Researcher: The target is the CUB domain of human Seizure 6-like protein: CGGELSAVAGVVLSPNWPEPYVEGEDCIWKIHVGEEKRIFLDIQFLNLSNSDILTIYDGDEVMPHILGQYLGNSGPQKLYSSTPDLTIQFHSDPAGLIFGKGQGFIMNYIEV

The starting antibody Fv, numbered sequentially along each chain, is: VH: QITLKESGPTLVKPTQTLTLTCTFSGFSYSIDQVDASWIRQPPGKALEWLASIYYNDGKYYNPSLKSRLTVTKDTSKNQVVLTMTNMDPVDTATYYCARMALMRFDYWGQGTLVTVSS VL: DIQMTQSPSSLSTSVGDRVTITCRASQDIRKRLAWYQQKPGKAPKLLIYDASKLYSGVASRFSGSGSGTDFTFTISSLQPEDVATYFCQQYYSRLYTFGQGTKLEIK

The two are predicted to dock like this:
């Protein structure tokens, strides 16, 4: 899971989608678009266990700034970057007691 | 650049409650957009993570100390606040606050030494 | 809790020597491990993240390797300014834990 994305549009799915994700995942997606462009991120579906966290960073790994951070049952979200870079981290905690499963997430991005 | 500064009492008596504040400053920075942690280091000993508070107001505590710890944000003062109850001489340590990015501690305050003694 | 066991606890070597410090996790932490340098009276400074990646502004003589449970931190040629205590830290779990540290001195 994770990887680098440079297309003008794309889809980011939780691991195992459409099946539920498992514990101990640590996925990092790095989106880079044109230097004069920005990133629109549309989180169309988001259902996480309370032990698990999705963080959306404005920027790359060097100086990230949090745009959004989600755990548990969060609804759809729409986010805009202020830079040509967006970093997405999904972490499902391996040490937590997880009795309910989160279904995962679907996100779309587009260069704007 | 981001600057973190710990403040609070340097001497606390046993059984008292310790309250420490971490003040964030620099750039156009908002504490609501920060993941932060408190870590302590007894003199000459290892670092021990105490608590984390996340952008989404999630809170996580070291299980061995959970009953004694509370972490909160004060957005009006751009501060993260740690409260630790029932202090004991073994809690004598330098207390650090740190910013987290991608779950690592990339910016640290200089720390404040808290001594617990009669 | 994921326990981090660091070895050796102290080390005394000469300028120019290669230094190796190891860190062992009590369970598989993938590559979610960082190395910090802490000089006396100072806060820790991040050197290595994701087991092997050099943090911005860190000298190239520092390096890291490993995955799973066994990790190694190396200084290729010890310099006088490298006298410090070095710590590993896992961040595979949000219940963060640190190694006990390795105090590095020059003979």
């Amino acid at each position: 899971c994770g990887g680098e994305l440079s297309a003008v549009a794309g889809v980011v799915l939780s691991p195992n989608w459409p099946e539920p994700y498992v514990e101990g995942e640590d996925c990092i997606w790095k989106i880079h678009v044109g230097e004069e462009k920005r990133i629109f991120l549309d989180i169309q579906f988001l259902n996480l266990s309370n032990s698990d966290i999705l963080t959306i960073y404005d920027g790359d790994e060097v100086m990230p700034h949090i745009l959004g951070q989600y755990l548990g049952n969060s609804g759809p979200q729409k986010l805009y970057s202020s830079t040509p870079d967006l970093t997405i981290q999904f972490h499902s905690d391996p040490a937590g007691l997880i009795f309910g499963k989160g279904q995962g997430f679907i996100m779309n991005y587009i260069e704007v | 650049q981001i600057t973190l500064k710990e403040s609070g009492p340097t001497l606390v008596k046993p059984t008292q409650t310790l309250t420490l504040t971490c003040t964030f400053s620099g750039f156009s920075y908002s504490i609501d957009q920060v993941d932060a942690s408190w870590i302590r280091q007894p003199p000459g000993k290892a670092l021990e993570w105490l608590a984390s508070i996340y952008y989404n107001d999630g809170k996580y505590y070291n299980p061995s100390l959970k009953s004694r710890l509370t972490v909160t944000k004060d957005t009006s003062k751009n501060q993260v606040v740690l409260t630790m109850t029932n202090m004991d001489p073994v809690d004598t340590a330098t207390y650090y606050c740190a910013r987290m990015a991608l779950m690592r501690f990339d910016y640290w305050g200089q720390g404040t030494l808290v001594t617990v003694s009669s | 809790d994921i326990q981090m066991t660091q070895s050796p606890s102290s080390l005394s070597t000469s300028v120019g020597d290669r230094v190796t410090i190891t860190c062992r996790a009590s369970q598989d932490i993938r590559k979610r491990l960082a190395w910090y340098q802490q000089k006396p009276g100072k806060a820790p400074k991040l050197l290595i993240y994701d087991a092997s990646k050099l943090y911005s502004g860190v000298a190239s003589r520092f390096s890291g390797s490993g995955s799973g449970t066994d990790f190694t931190f190396t200084i290729s040629s010890l310099q006088p300014e490298d006298v410090a205590t070095y710590f590993c830290q896992q961040y595979y779990s949000r219940l963060y834990t640190f190694g006990q540290g390795t105090k590095l001195e020059i003979k």

Modeller: All structures and binding effects here are computed predictions, not experimental measurements.

Researcher: Heavy M103, in CDR-H3, rests against target H91. What does heavy M103H do?

Modeller: It is predicted to be deleterious, so the starting design remains the reference. Histidine still meets target H91, while heavy N56 loses its packing against target Q69 and a few contacts form elsewhere. A flexible, nonpolar methionine probably fits this spot better than a rigid, polar ring.

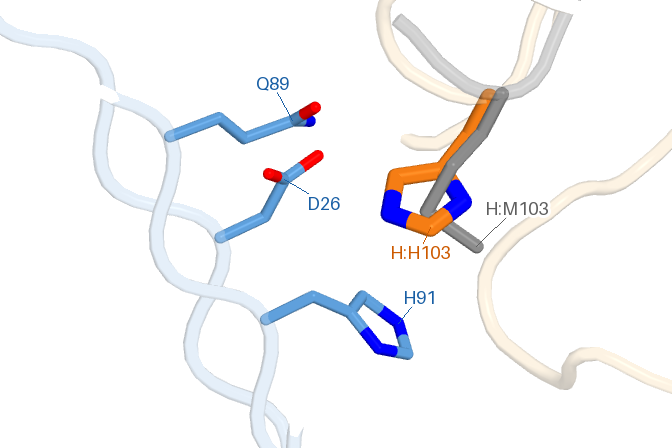
Heavy M103H, with the old side chain gray, the new one orange, and target D26, Q89 and H91 blue. Here and below, any dashes link polar atoms that lie close in one sampled model; the text goes by what most predictions agree on, which may be fewer bonds.

Researcher: Heavy Y60, in CDR-H2, only grazes target N50. How does heavy Y60F fare?

Modeller: The edit is predicted to be slightly beneficial, and this design becomes the reference. Without the hydroxyl, the ring brushes target L71 instead. Target E61 trades its hydrogen bond with light Y49 for a salt bridge with light K53 and a bond from its backbone to heavy R104. The small gain may therefore be indirect.

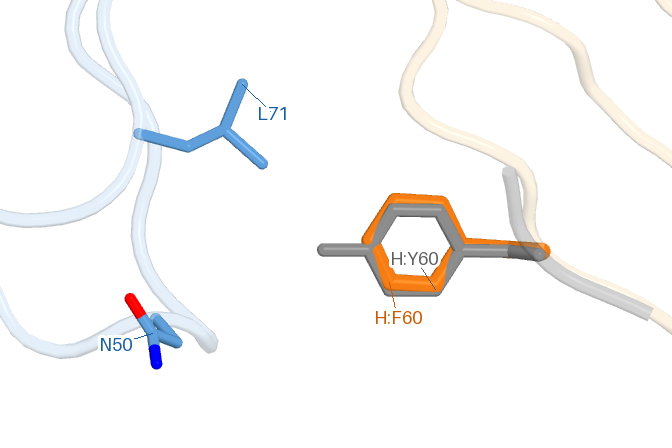
Heavy Y60F beside target N50 and L71.

Researcher: In CDR-H3, heavy L102 lies against target Y57, E61 and Q89, and its backbone hydrogen-bonds to that tyrosine. What about heavy L102I?

Modeller: That is predicted to be deleterious, and leucine stays. Isoleucine keeps the backbone bond and the packing with target Y57 and E61, but loses Q89. Heavy Y55 also loses packing against target G68 and Q69. Branching closer to the backbone likely gives the wrong shape, despite the same size and hydrophobicity.

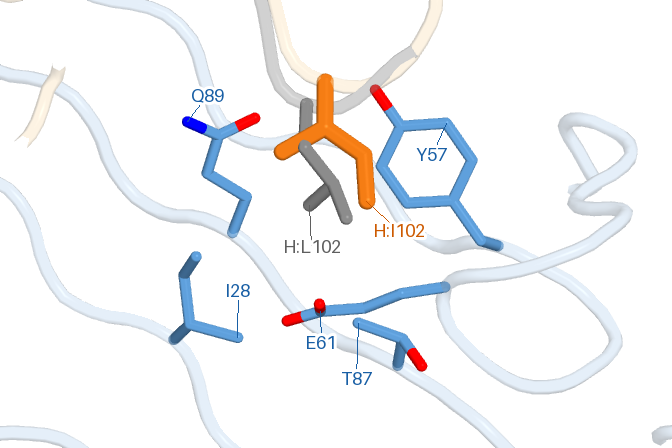
Heavy L102I among target I28, Y57, E61, T87 and Q89.

Researcher: Heavy Q33, in CDR-H1, skims target H65 and I66. Heavy Y55, in CDR-H2, covers target I66, G68 and Q69, with a backbone hydrogen bond to the last. What comes of heavy Q33N+Y55F?

Modeller: The pair is predicted to be neutral and is not kept. Asparagine only skims target I66, and phenylalanine reproduces the tyrosine's contacts. This suggests that the ring and backbone do the work at heavy position 55, with little help from the hydroxyl.

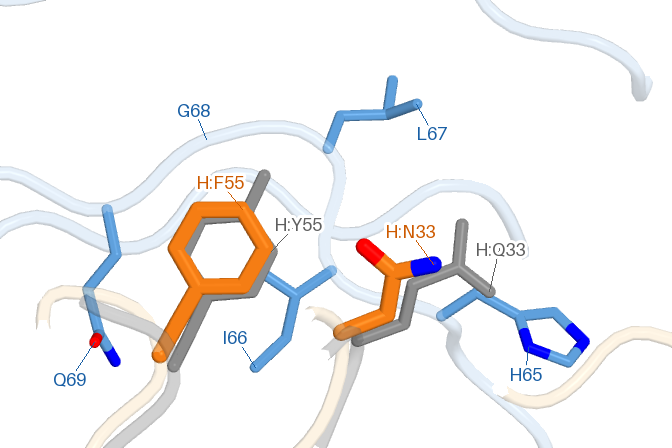
Heavy Q33N+Y55F along target H65, I66, L67, G68 and Q69.

Researcher: Next to that tyrosine, heavy N56 also hydrogen-bonds to target Q69 through its backbone. What happens with heavy Y55F+N56A?

Modeller: This design is predicted to be beneficial, and both edits join heavy Y60F in the reference. Both backbone bonds to target Q69 survive. Phenylalanine sits against target I66 and Q69, and alanine against target Q69 and L71. Less polar side chains may settle more easily on this patch, though neither edit is tested alone, so neither can take the credit.

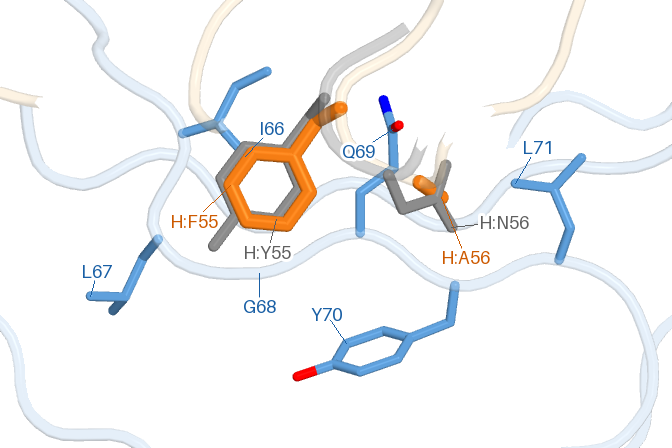
Heavy Y55F+N56A against the target stretch from I66 to L71.

Researcher: Heavy D35, in CDR-H1, forms a hydrogen bond with target Q69. And if the edit is heavy D35F?

Modeller: It is predicted to be strongly deleterious and is dropped. No reliable bound arrangement emerges, so the new contacts cannot be described. Plausibly, the bulky ring both removes a hydrogen-bond acceptor and crowds target Q69, which the heavy CDR-H2 loop also grips.

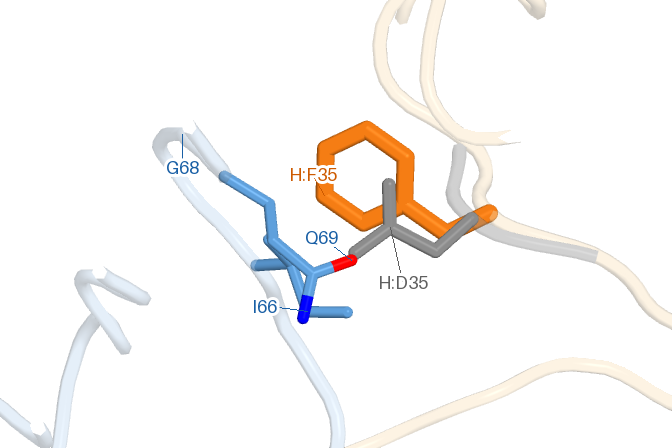
Heavy D35F near target I66, G68 and Q69, with the old binder laid onto the new pose.

Researcher: Light R32, in CDR-L1, leans on target D26 and forms a salt bridge with it. What is the effect of light R32S?

Modeller: A deleterious effect is predicted, so arginine is retained. Serine hardly reaches target D26, and new heavy-chain hydrogen bonds around target P64, H65 and I66 do not make up the difference. The acidic aspartate seems to need a long, positively charged partner.

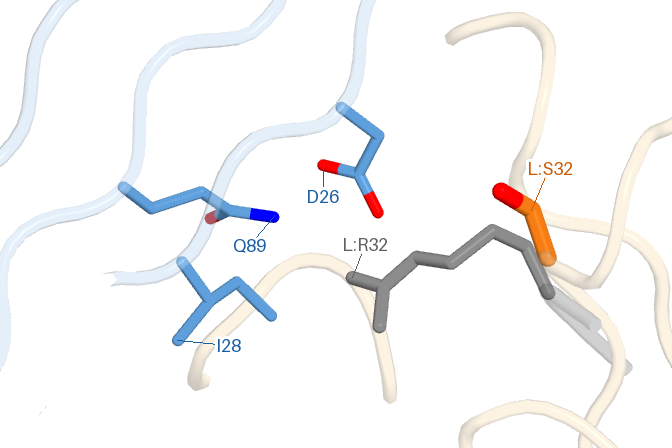
Light R32S with target D26, I28 and Q89.

Researcher: In the current reference, heavy M103 touches both target Q89 and H91. How does heavy M103T compare?

Modeller: Threonine is predicted to be deleterious, leaving the reference unchanged. It makes only faint contact with target Y57 and Q89 and no longer rests on H91. Taken with the histidine result, this suggests that the position needs methionine's combination of reach, flexibility and nonpolar surface.

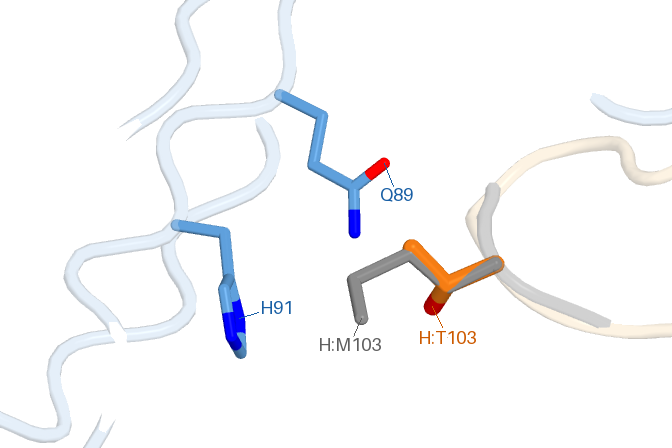
Heavy M103T facing target Q89 and H91.

Researcher: Light K53, in CDR-L2, makes a salt bridge with target E61 but lies near the positive target K30. What does reversing its charge with light K53E do?

Modeller: The reversal is predicted to be neutral, and lysine stays. Glutamate finds no stable target contact, while heavy R104 takes up a salt bridge with target E61. Losing an attraction and a repulsion together may roughly cancel out.

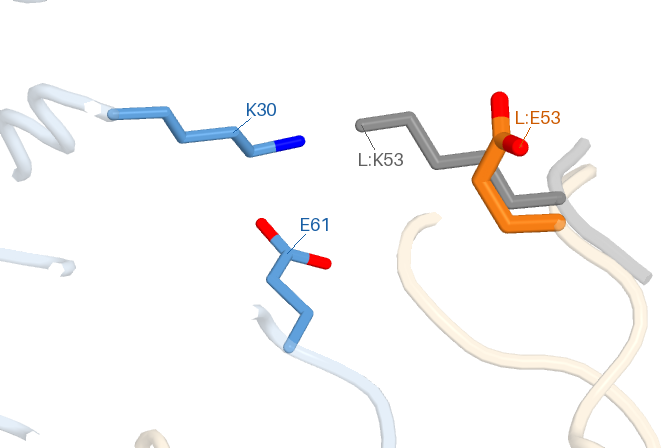
Light K53E with target K30 and E61.

Researcher: Heavy Q33 and V34, neighbours in CDR-H1, each just brush target I66. What about heavy Q33N+V34I?

Modeller: Together they are predicted to be neutral, so the pair is not carried forward. Both still brush target I66, and asparagine also grazes target H65. Neither side chain gains a firm hold, which may be why so little changes.

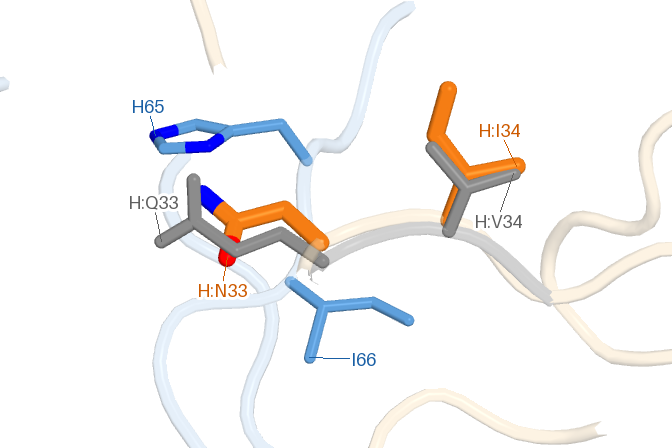
Heavy Q33N+V34I next to target H65 and I66.

Researcher: Heavy Q33Y puts an aromatic ring where glutamine grazes target I66. How does that turn out?

Modeller: It is predicted to be neutral, and the reference stands. Heavy Y29 gains a hydrogen bond to target H65, but the new tyrosine itself still only grazes target I66. The extra bulk apparently finds no surface to cover.

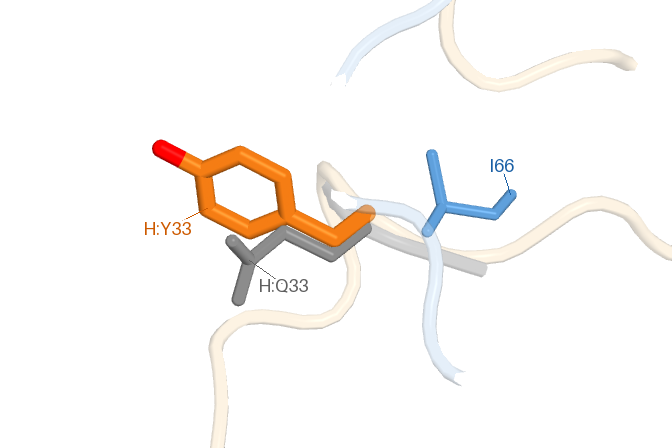
Heavy Q33Y beside target I66.

Researcher: Light R30, in CDR-L1, has a glancing contact with target G24. What follows from light R30K?

Modeller: This swap is predicted to be neutral and is not adopted. Lysine keeps the charge but has no lasting contact with the target. Unlike light R32, this arginine probably contributes little to begin with.

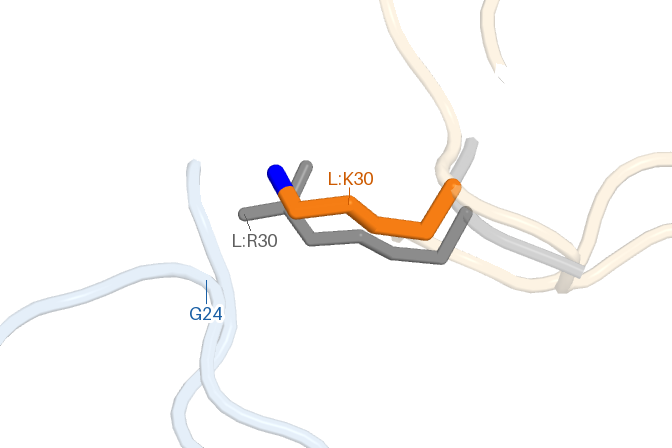
Light R30K near target G24.

Researcher: Light R94, in CDR-L3, hydrogen-bonds to the backbone of target S51 and lies against target I53 and D93. It also holds that aspartate by a salt bridge and through its own backbone. What does light R94N do?

Modeller: The design is predicted to be neutral, so the reference keeps arginine. Asparagine retains the packing and backbone bond with target D93 but gives up the rest, while heavy F60 gains contact with target S51 and L71. The backbone bond may matter more than the charge, or the new packing may compensate.

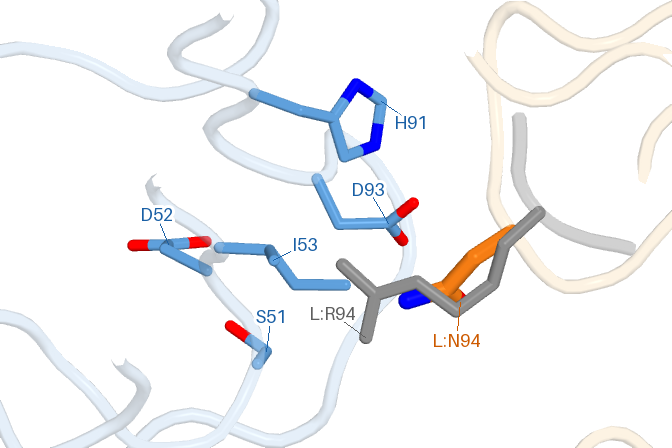
Light R94N among target S51, D52, I53, H91 and D93.

Researcher: Heavy Q33 still has just its faint contact with target I66. What does heavy Q33N do by itself?

Modeller: Alone, it is predicted to be beneficial, and it enters the reference. Asparagine's contact with target I66 is equally faint, so local contacts do not explain the gain. Elsewhere, heavy F60 now meets target I53, heavy L102 meets target T87, and light Y92 meets target D26, perhaps reflecting better overall seating. The earlier neutral pairs suggest that the benefit depends on the surrounding residues.

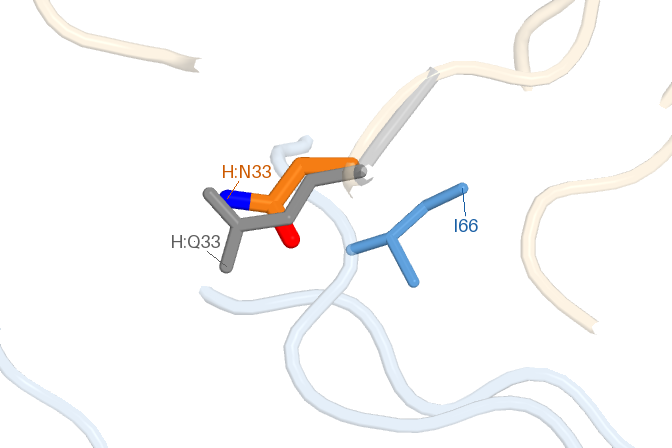
Heavy Q33N beside target I66.

Researcher: Light Y92, in CDR-L3, rests on target D26 and P94, hydrogen-bonds to the backbone of target G24, and uses its own backbone to bond with target H91. Light K53 still pairs with target E61 near target K30. What about light K53H+Y92M?

Modeller: The combination is predicted to be deleterious and is set aside. Histidine has no steady partner, and methionine only skims target G24, H91 and P94. Losing the tyrosine's ring and hydrogen bonds is a plausible cause, since light K53E is tolerated, but the two edits are not separated here.

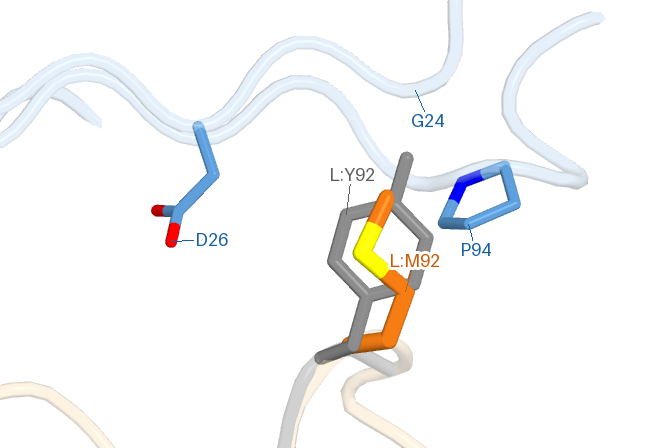
Light Y92M with target G24, D26 and P94.

Researcher: Heavy L102 now spans target Y57, E61, T87 and Q89, with its backbone bond intact. How does heavy L102I fare in this setting?

Modeller: Again it is predicted to be deleterious, and leucine remains. Isoleucine preserves the backbone bond and the packing with target Y57 and E61, but misses T87 and Q89. The loss of target Q89 in both settings supports the idea that leucine's shape reaches across these strands better.

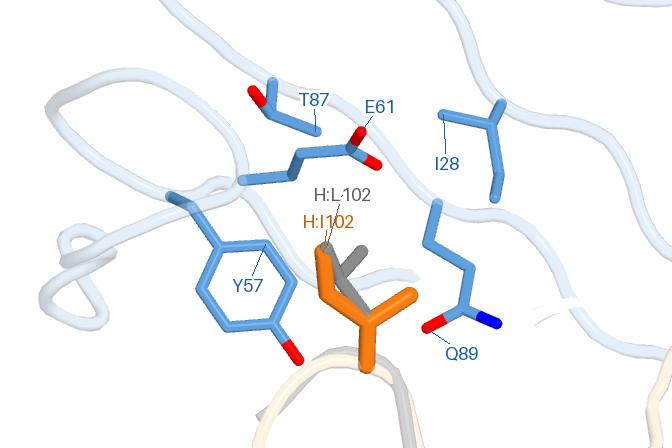
Heavy L102I with target I28, Y57, E61, T87 and Q89.

Researcher: Which design comes out best overall?

Modeller: The one carrying heavy Q33N+Y55F+N56A+Y60F, with the light chain unchanged. Relative to the start, these edits together are predicted to be strongly beneficial, and the interface is modelled with confidence. Its sequence is: VH: QITLKESGPTLVKPTQTLTLTCTFSGFSYSIDNVDASWIRQPPGKALEWLASIYFADGKFYNPSLKSRLTVTKDTSKNQVVLTMTNMDPVDTATYYCARMALMRFDYWGQGTLVTVSS VL: DIQMTQSPSSLSTSVGDRVTITCRASQDIRKRLAWYQQKPGKAPKLLIYDASKLYSGVASRFSGSGSGTDFTFTISSLQPEDVATYFCQQYYSRLYTFGQGTKLEIK

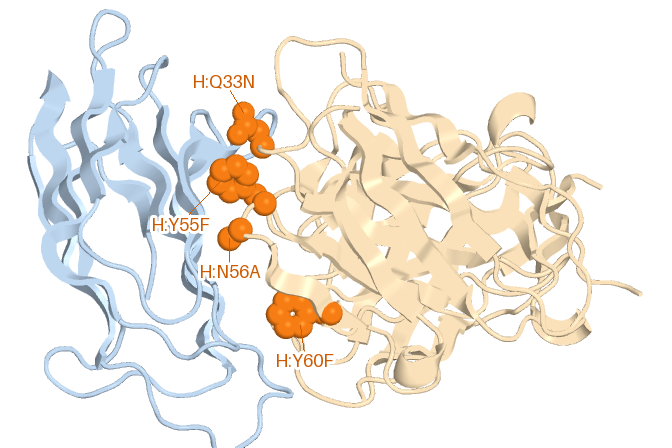
The whole final complex, with the target pale blue, the binder pale orange, and side chains that differ from the start as orange spheres.

Researcher: So what does this target want from a binder?

Modeller: The predictions favor holding target Q69 with a small hydrogen-bonding side chain, heavy D35, and the backbones of heavy F55 and A56. Around it they favor a less polar CDR-H2, with that phenylalanine and alanine as a pair and, slightly, heavy F60. Asparagine suits heavy position 33, depending on context.

They also favor nonpolar side chains with the right reach in CDR-H3: heavy L102 across target Y57, T87 and Q89, and heavy M103 over target Q89 and H91. Target D26 is best served by the positive light R32, probably with the aromatic light Y92 alongside.

Light positions 30, 53 and 94 tolerate the single edits tried, without gain. The changes to avoid are a bulky ring at heavy 35, isoleucine at heavy 102, shorter polar residues at heavy 103, and a small uncharged residue at light 32.